The target is an RCK C-terminal domain-containing protein from Bacillota, possibly represented here by just one domain. Its binding site centres on a strand running from F60 to S64 and the loop before it, P55 to T59, with I37 nearby.

Target sequence: MEDIRDCKGRLACKGNATTGFIEIAYKRCKTSTQIPIGGRLKIERDDVVTIVLRPNNSTFHVESHVQAA

The binder is a nanobody (VHH), which starts as: EVQLVESGGGVVQPGGSLRLSCAASGFTFSTYDMYWYRQAAGIERELIASIQTDGSAAYVDSVKGRFTISRDNSENTMYLQMNSLRAEDTGLYYCAAHPASSHHLNYLKYWGQGTLVTVSS

The two are predicted to dock like this:
Amino acid sequence: MEDIRDCKGRLACKGNATTGFIEIAYKRCKTSTQIPIGGRLKIERDDVVTIVLRPNNSTFHVESHVQAA
Amino acid sequence: EVQLVESGGGVVQPGGSLRLSCAASGFTFSTYDMYWYRQAAGIERELIASIQTDGSAAYVDSVKGRFTISRDNSENTMYLQMNSLRAEDTGLYYCAAHPASSHHLNYLKYWGQGTLVTVSS
Repeated sequence: MEDIRDCKGRLACKGNATTGFIEIAYKRCKTSTQIPIGGRLKIERDDVVTIVLRPNNSTFHVESHVQAA
Repeated sequence: EVQLVESGGGVVQPGGSLRLSCAASGFTFSTYDMYWYRQAAGIERELIASIQTDGSAAYVDSVKGRFTISRDNSENTMYLQMNSLRAEDTGLYYCAAHPASSHHLNYLKYWGQGTLVTVSS
């Protein structure tokens, strides 16, 4: 499991690119899912959007930005 | 100057085949992971296939078994063999590149201009 961080350096989720397993923990909630190759997950926390894409079995591609109003 | 130039697009009947090429220049091709994306009208670009520097390929389910991605590092070229084409495969096909020494918070670094594939009956 690798740490995936948003554009503010906060932990957005943890993931395993080999399996596609993603875990999101926020306060007392823990959410898990598995995404396929080409799958995308959008994580919104406060004003920050983070998009996690699984392009292969080795890496995640991560985009993150602060939402404009 | 980095360039990615797609070619091989055209009009084909359902069930037909096309072979796309992506010619790369301006970077060390053998150290980059390569990607094919496609974009249908009114839809965001979607990843369809990827190939790592060692030739390891991955495909989205909708093209698995029909498309084959490959690369020739001596020719600085990536290919996409598309078989059993369907109407839903119609779109603009882009190649993209990113250094294989990838990091989190990474965006695809380079994009081509696209080659049009039309599958029509």

Residues are numbered sequentially along each chain, not by an antibody scheme. All structures and outcomes here are computed predictions, and none has been checked in the lab.

In the starting design, the binder's CDR2 loop meets the target's loop, CDR3 lies against the strand, and Y35 in CDR1 touches both. Each variant is compared with the reference, meaning the best design so far.

## Variant 1: Q52→S and Y107→N

Combining Q52→S in CDR2 with Y107→N in CDR3 is predicted to diminish binding. In the reference, Q52 rests against the target's N56 and hydrogen-bonds to its S58, while Y107 lies against target E63. The shorter replacements may not reach these partners, but the variant has no reliable pose, and neither edit can be blamed alone.

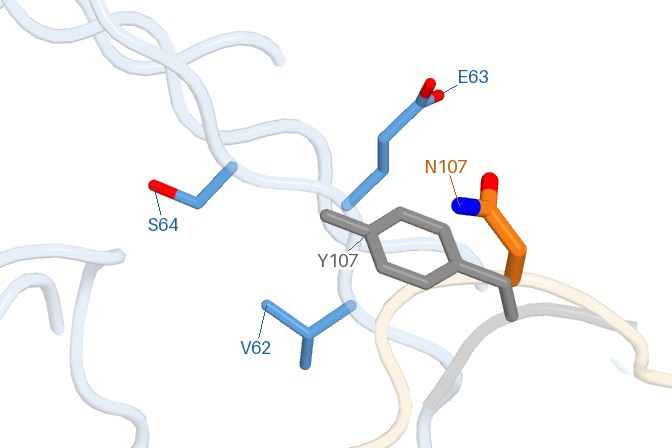
The Y107→N edit beside target V62, E63 and S64, with the old side chain gray, the new one orange and the target's residues blue. The close-ups each come from a single predicted structure, whose polar contacts are dashed; the description keeps to bonds found in a majority of the models.

## Variant 2: S50→R

With S50→R in CDR2, the modelled interaction gets much weaker. The small serine hydrogen-bonds to the backbone of target P55. Arginine is probably too long for a spot so close to the target's main chain, although its contacts cannot be established.

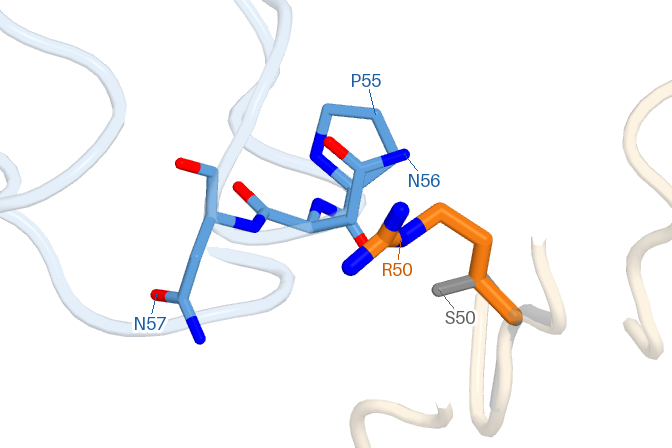
S50→R near target P55, N56 and N57, with the variant laid onto the reference's pose.

## Variant 3: A58→I

The CDR2 edit A58→I is far inferior by the score. Alanine's methyl group sits against target I37 and N56, and with isoleucine the binder has no dependable placement. A larger hydrophobic group might seem a natural partner for I37, but its branched shape may crowd the site.

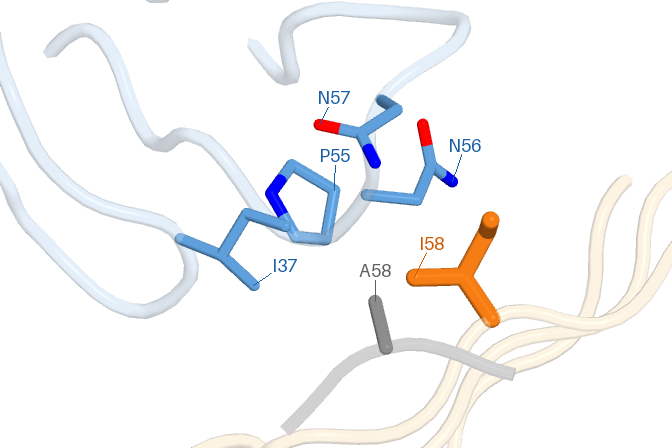
A58→I alongside target I37, P55, N56 and N57.

## Variant 4: A58→D

At the same position, A58→D is predicted to boost binding. Aspartate keeps the contacts with target I37 and N56 and adds a hydrogen bond to target N57. Its carboxylate is a good acceptor, which plausibly suits this asparagine-bearing loop better than a hydrocarbon does.

Elsewhere, binder L47 gains contact with target G38, binder H98 meets target H61, and binder Y107 hydrogen-bonds to that same histidine. This variant becomes the reference.

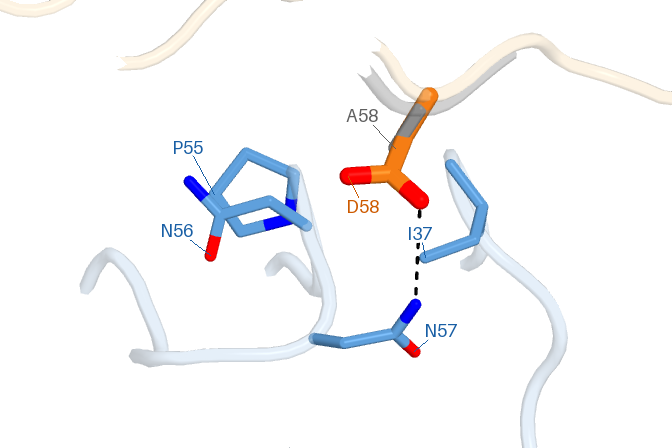
A58→D with target I37 and the loop residues P55 to N57.

## Variant 5: D33→S and L105→I

The modelled interaction gets far weaker when D33→S in CDR1 is paired with L105→I in CDR3. D33 only grazes target N56, whereas L105 nestles among target D6, C7, V62 and S64. Isoleucine branches closer to the backbone than leucine and may fit that space poorly. With two edits and an uncertain pose, however, the loss of D33 could matter too.

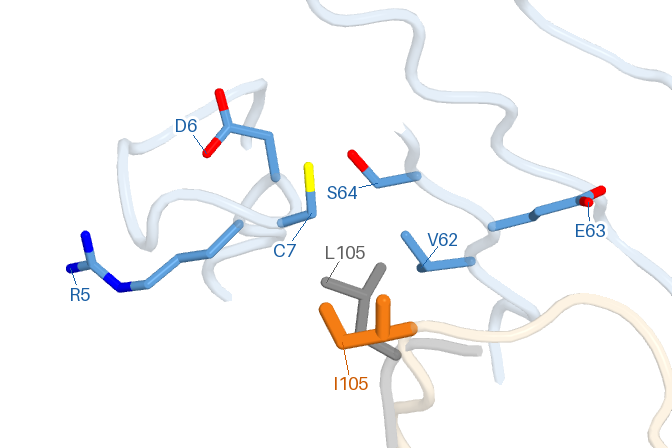
L105→I amid target D6, C7, V62 and S64.

## Variant 6: N106→Y

In CDR3, N106→Y is predicted to diminish binding sharply. N106 holds the target strand twice, through a backbone-to-backbone hydrogen bond with V62 and another bond to the backbone of S64. The variant yields no trustworthy pose, but a bulky ring seems unlikely to reproduce the geometry of asparagine's compact amide.

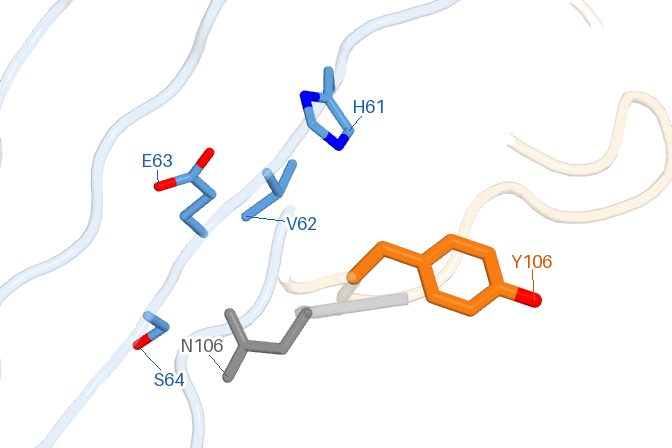
N106→Y next to the target strand from H61 to S64.

## Variant 7: S102→D and L105→V

Two CDR3 edits, S102→D and L105→V, give a variant that is much inferior by the score. S102 makes only glancing contact with target T59, while L105 spans the gap between the target's D6 and C7 and its strand. Valine may be too short for that job, or the new charge at 102 may be unwelcome. The complex is too uncertain to tell which.

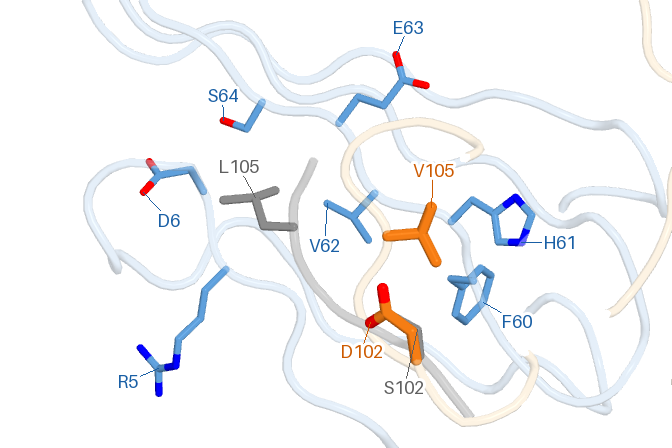
L105→V and S102→D laid onto the reference's pose, near target R5, D6 and F60 to S64.

## Variant 8: H103→Y and K109→L

With H103→Y and K109→L, both in CDR3, the modelled interaction gets much stronger. H103 has no consistent partner, but tyrosine lies against target T59 and H61, offering them a broad aromatic surface. K109 brushes target H61 and E63, and leucine brushes only H61.

The new tyrosine contacts are a tempting explanation, though removing lysine's charge may also contribute, and neither edit is tried alone. Binder L47 and H98 lose their respective contacts with target G38 and H61. Both edits join D58 in the new reference.

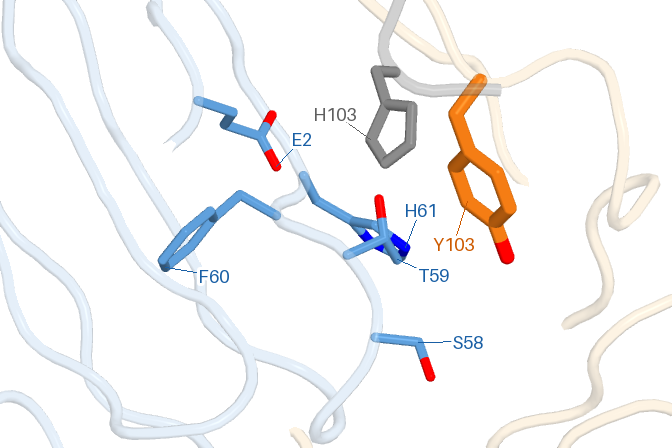
H103→Y beside target S58, T59, F60 and H61.

## Variant 9: N106→Y

Applied to the updated reference, N106→Y is again far inferior by the score. Asparagine still bonds to the backbone of target V62 and S64, and now also leans on E63. Tyrosine once more leaves the binder without a credible pose, suggesting that the nearby CDR3 edits have not relaxed this position's requirements.

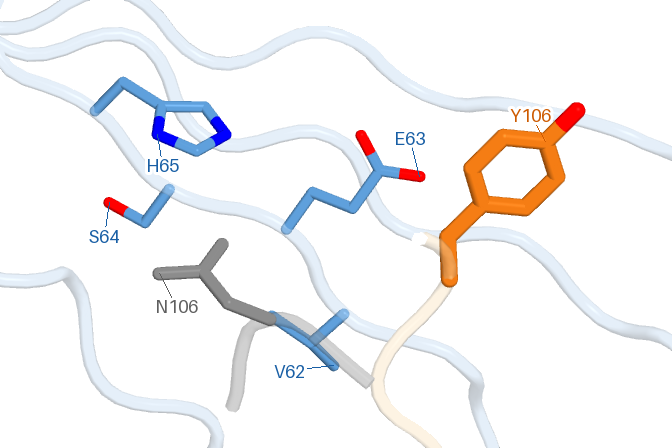
N106→Y superimposed on the reference's pose, with target V62 to H65.

## Variant 10: D58→T

Back in CDR2, D58→T is predicted to diminish binding greatly. Threonine still touches target I37 and N56, but the hydrogen bond to N57 disappears. Binder L47 and V60 pick up contacts with target G38 and I37, respectively, while binder L105 loses target E63. Polarity alone is apparently not enough at 58, where aspartate's shape or charge seems to matter.

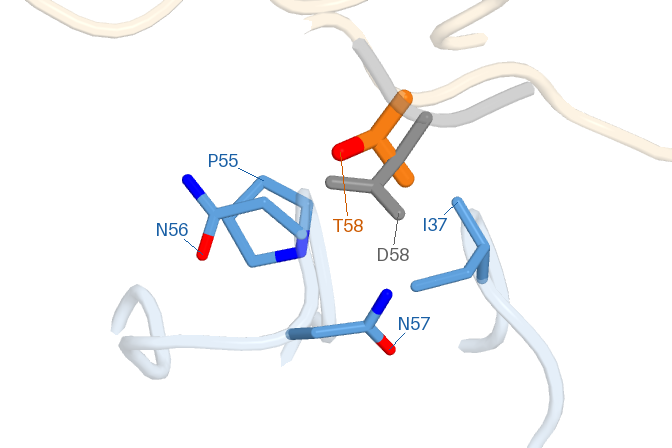
D58→T facing target I37, N56 and N57.

## Variant 11: Y59→G

The neighbouring CDR2 edit Y59→G makes the modelled interaction much weaker. Y59 has only marginal contact with target I37, so direct contacts hardly explain the drop, and the variant cannot be placed with confidence. Trading a large ring for flexible glycine may loosen the segment that presents binder D58.

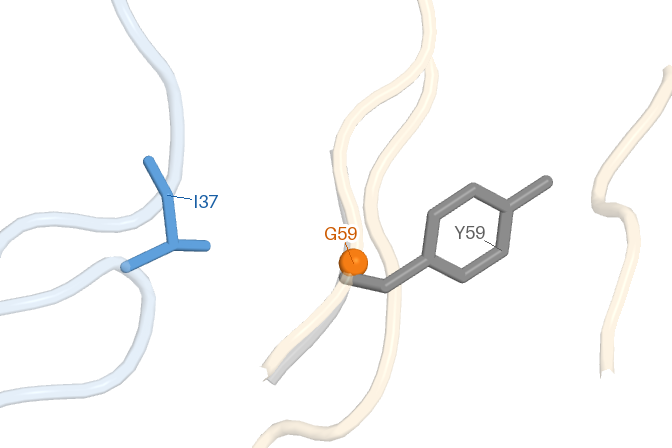
Y59→G shown with target I37.

## Variant 12: Y35→F and N106→V

Together, Y35→F in CDR1 and N106→V in CDR3 are predicted to diminish binding substantially. Y35 sits against target P55 and H61 and hydrogen-bonds to the latter, while N106 bonds to the target strand. Phenylalanine lacks the hydroxyl and valine lacks the amide, so each edit could cost a hydrogen bond. No reliable pose emerges, and their effects cannot be separated.

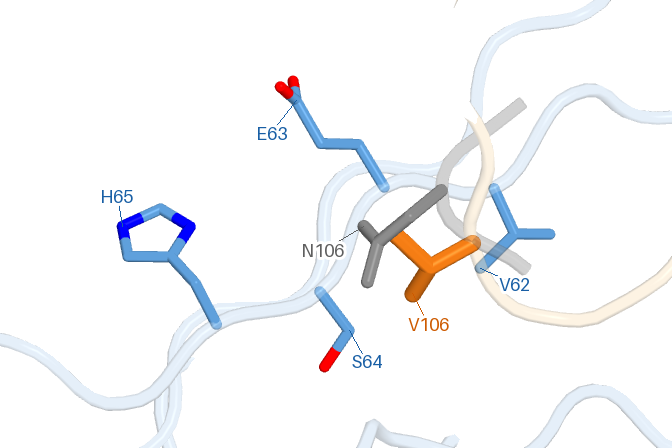
N106→V beside target V62, E63, S64 and H65.

## Variant 13: Y59→D

By the score, Y59→D in CDR2 is greatly inferior. Aspartate skims target I37 just as tyrosine does, and farther away binder L105 trades target E63 for D6. These small shifts do not account for the result. The ring may support the binder's own structure, and a second negative charge beside D58 could add strain.

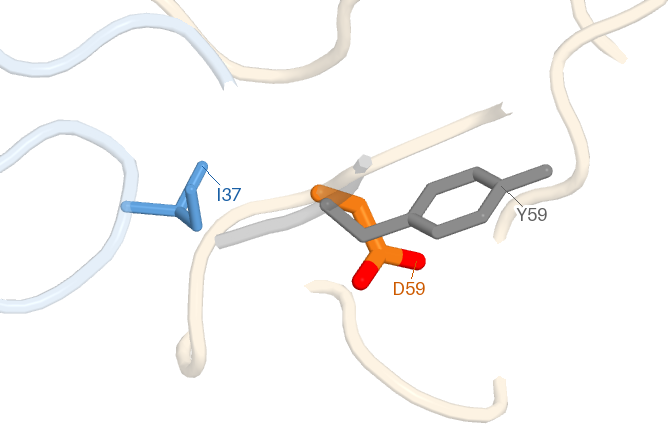
Y59→D near target I37.

## Variant 14: D58→A and N106→Y

When the reversion D58→A accompanies N106→Y, the modelled interaction gets far weaker. Alanine retains target I37 and N56 but gives up the bond to N57. Tyrosine loses both hydrogen bonds to the target strand and scarcely reaches V62. Next door, binder L105 loses target E63 and S64 and gains D6, which suggests that this part of CDR3 slips off the strand. Both edits probably contribute, given how each position behaves alone.

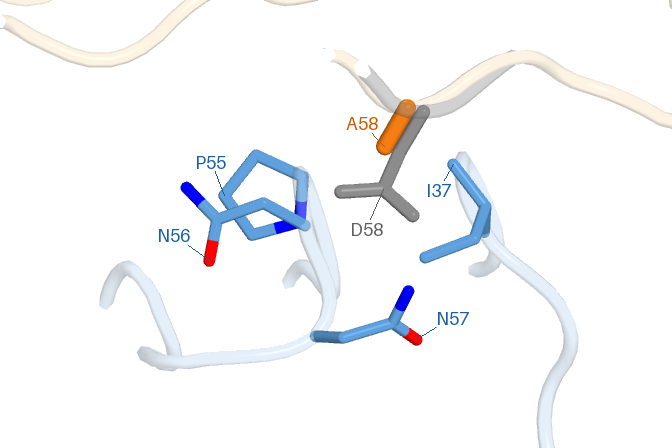
D58→A with target I37, P55, N56 and N57.

## Variant 15: L105→Y

On its own, L105→Y in CDR3 is predicted to diminish binding by a wide margin. Leucine contacts target C7, V62, E63 and S64, but tyrosine rests only on D6 and C7. The larger side chain thus loses the strand altogether, perhaps because a flat, rigid ring cannot settle where leucine does.

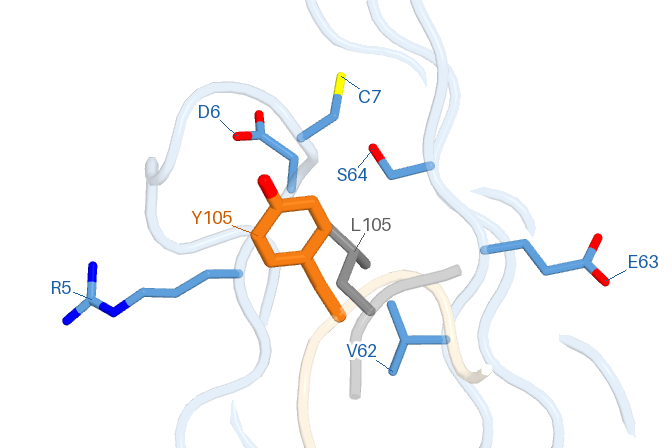
L105→Y among target R5 to C7 and V62 to S64.

## Variant 16: Y59→V

The modelled interaction becomes much weaker with Y59→V in CDR2. Valine keeps the faint contact with target I37, yet binder D58 no longer rests on target N56, and binder L105 loses target V62 and E63. Since glycine, aspartate and valine all fare poorly, tyrosine may be shaping the binding surface indirectly.

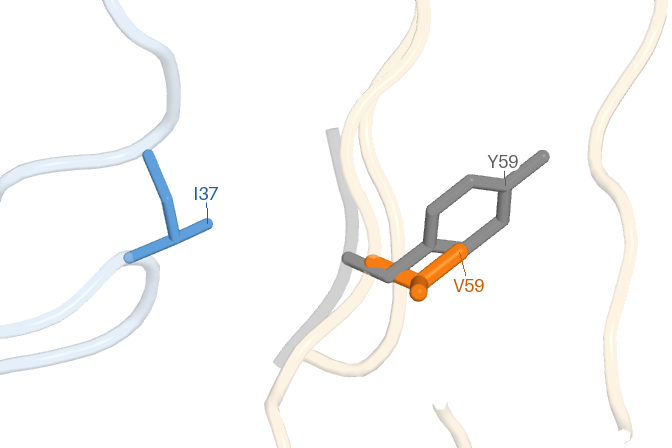
Y59→V next to target I37.

## Variant 17: Y107→L

The CDR3 edit Y107→L is superior by the score. In the reference, tyrosine lies against target H61, whereas leucine only grazes H61 and V62. Meanwhile, binder H98 gains a hydrogen bond to target H61. The smaller side chain may leave room for the two histidines to pair, exchanging its own contact for a more specific one nearby. The edit is kept.

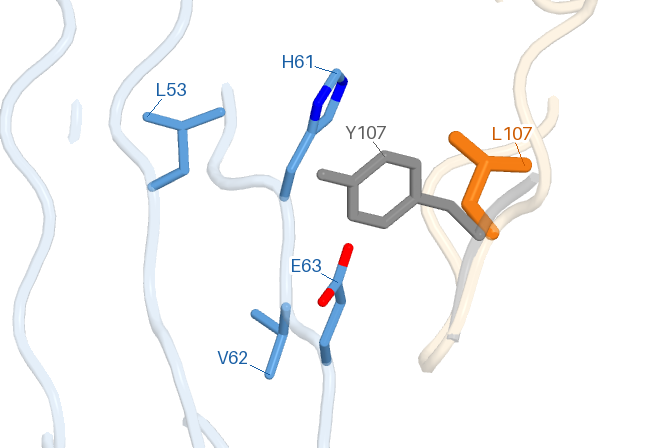
Y107→L with target L53, H61, V62 and E63.

## What this target wants

The best design is variant 17, which carries A58→D, H103→Y, Y107→L and K109→L. It is far superior to the start by the score, and its interface is predicted with confidence.

Final sequence: EVQLVESGGGVVQPGGSLRLSCAASGFTFSTYDMYWYRQAAGIERELIASIQTDGSADYVDSVKGRFTISRDNSENTMYLQMNSLRAEDTGLYYCAAHPASSYHLNLLLYWGQGTLVTVSS

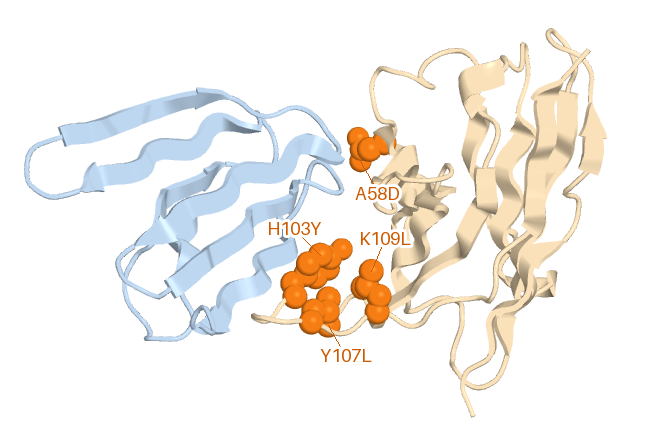
The whole final complex, with the target pale blue, the binder pale orange and the side chains that differ from the start as orange spheres.

The predictions favor a binder that holds both the target's loop and its strand. At the loop, they favor precisely placed polar side chains: a small S50 bonding to the backbone of target P55, Q52 reaching target S58, and D58 bonding to target N57. The framework adds L47 against target P55 and a salt bridge from E44 to target R40, though neither position is varied.

Along the strand, they favor leucine at binder position 105 for its fit and asparagine at 106 for its bonds to the target backbone. Target H61 is a hub, hydrogen-bonded by binder Y35 and H98 and flanked by the ring of Y103, which arrives together with L109. At binder position 107, leucine is preferred to tyrosine in this setting.

On the binder, the predictions argue against arginine at 50, side chains that branch near the backbone at 58, and tyrosine at 105 or 106. They also favor keeping Y59, which hardly meets the target but tolerates none of the replacements tried.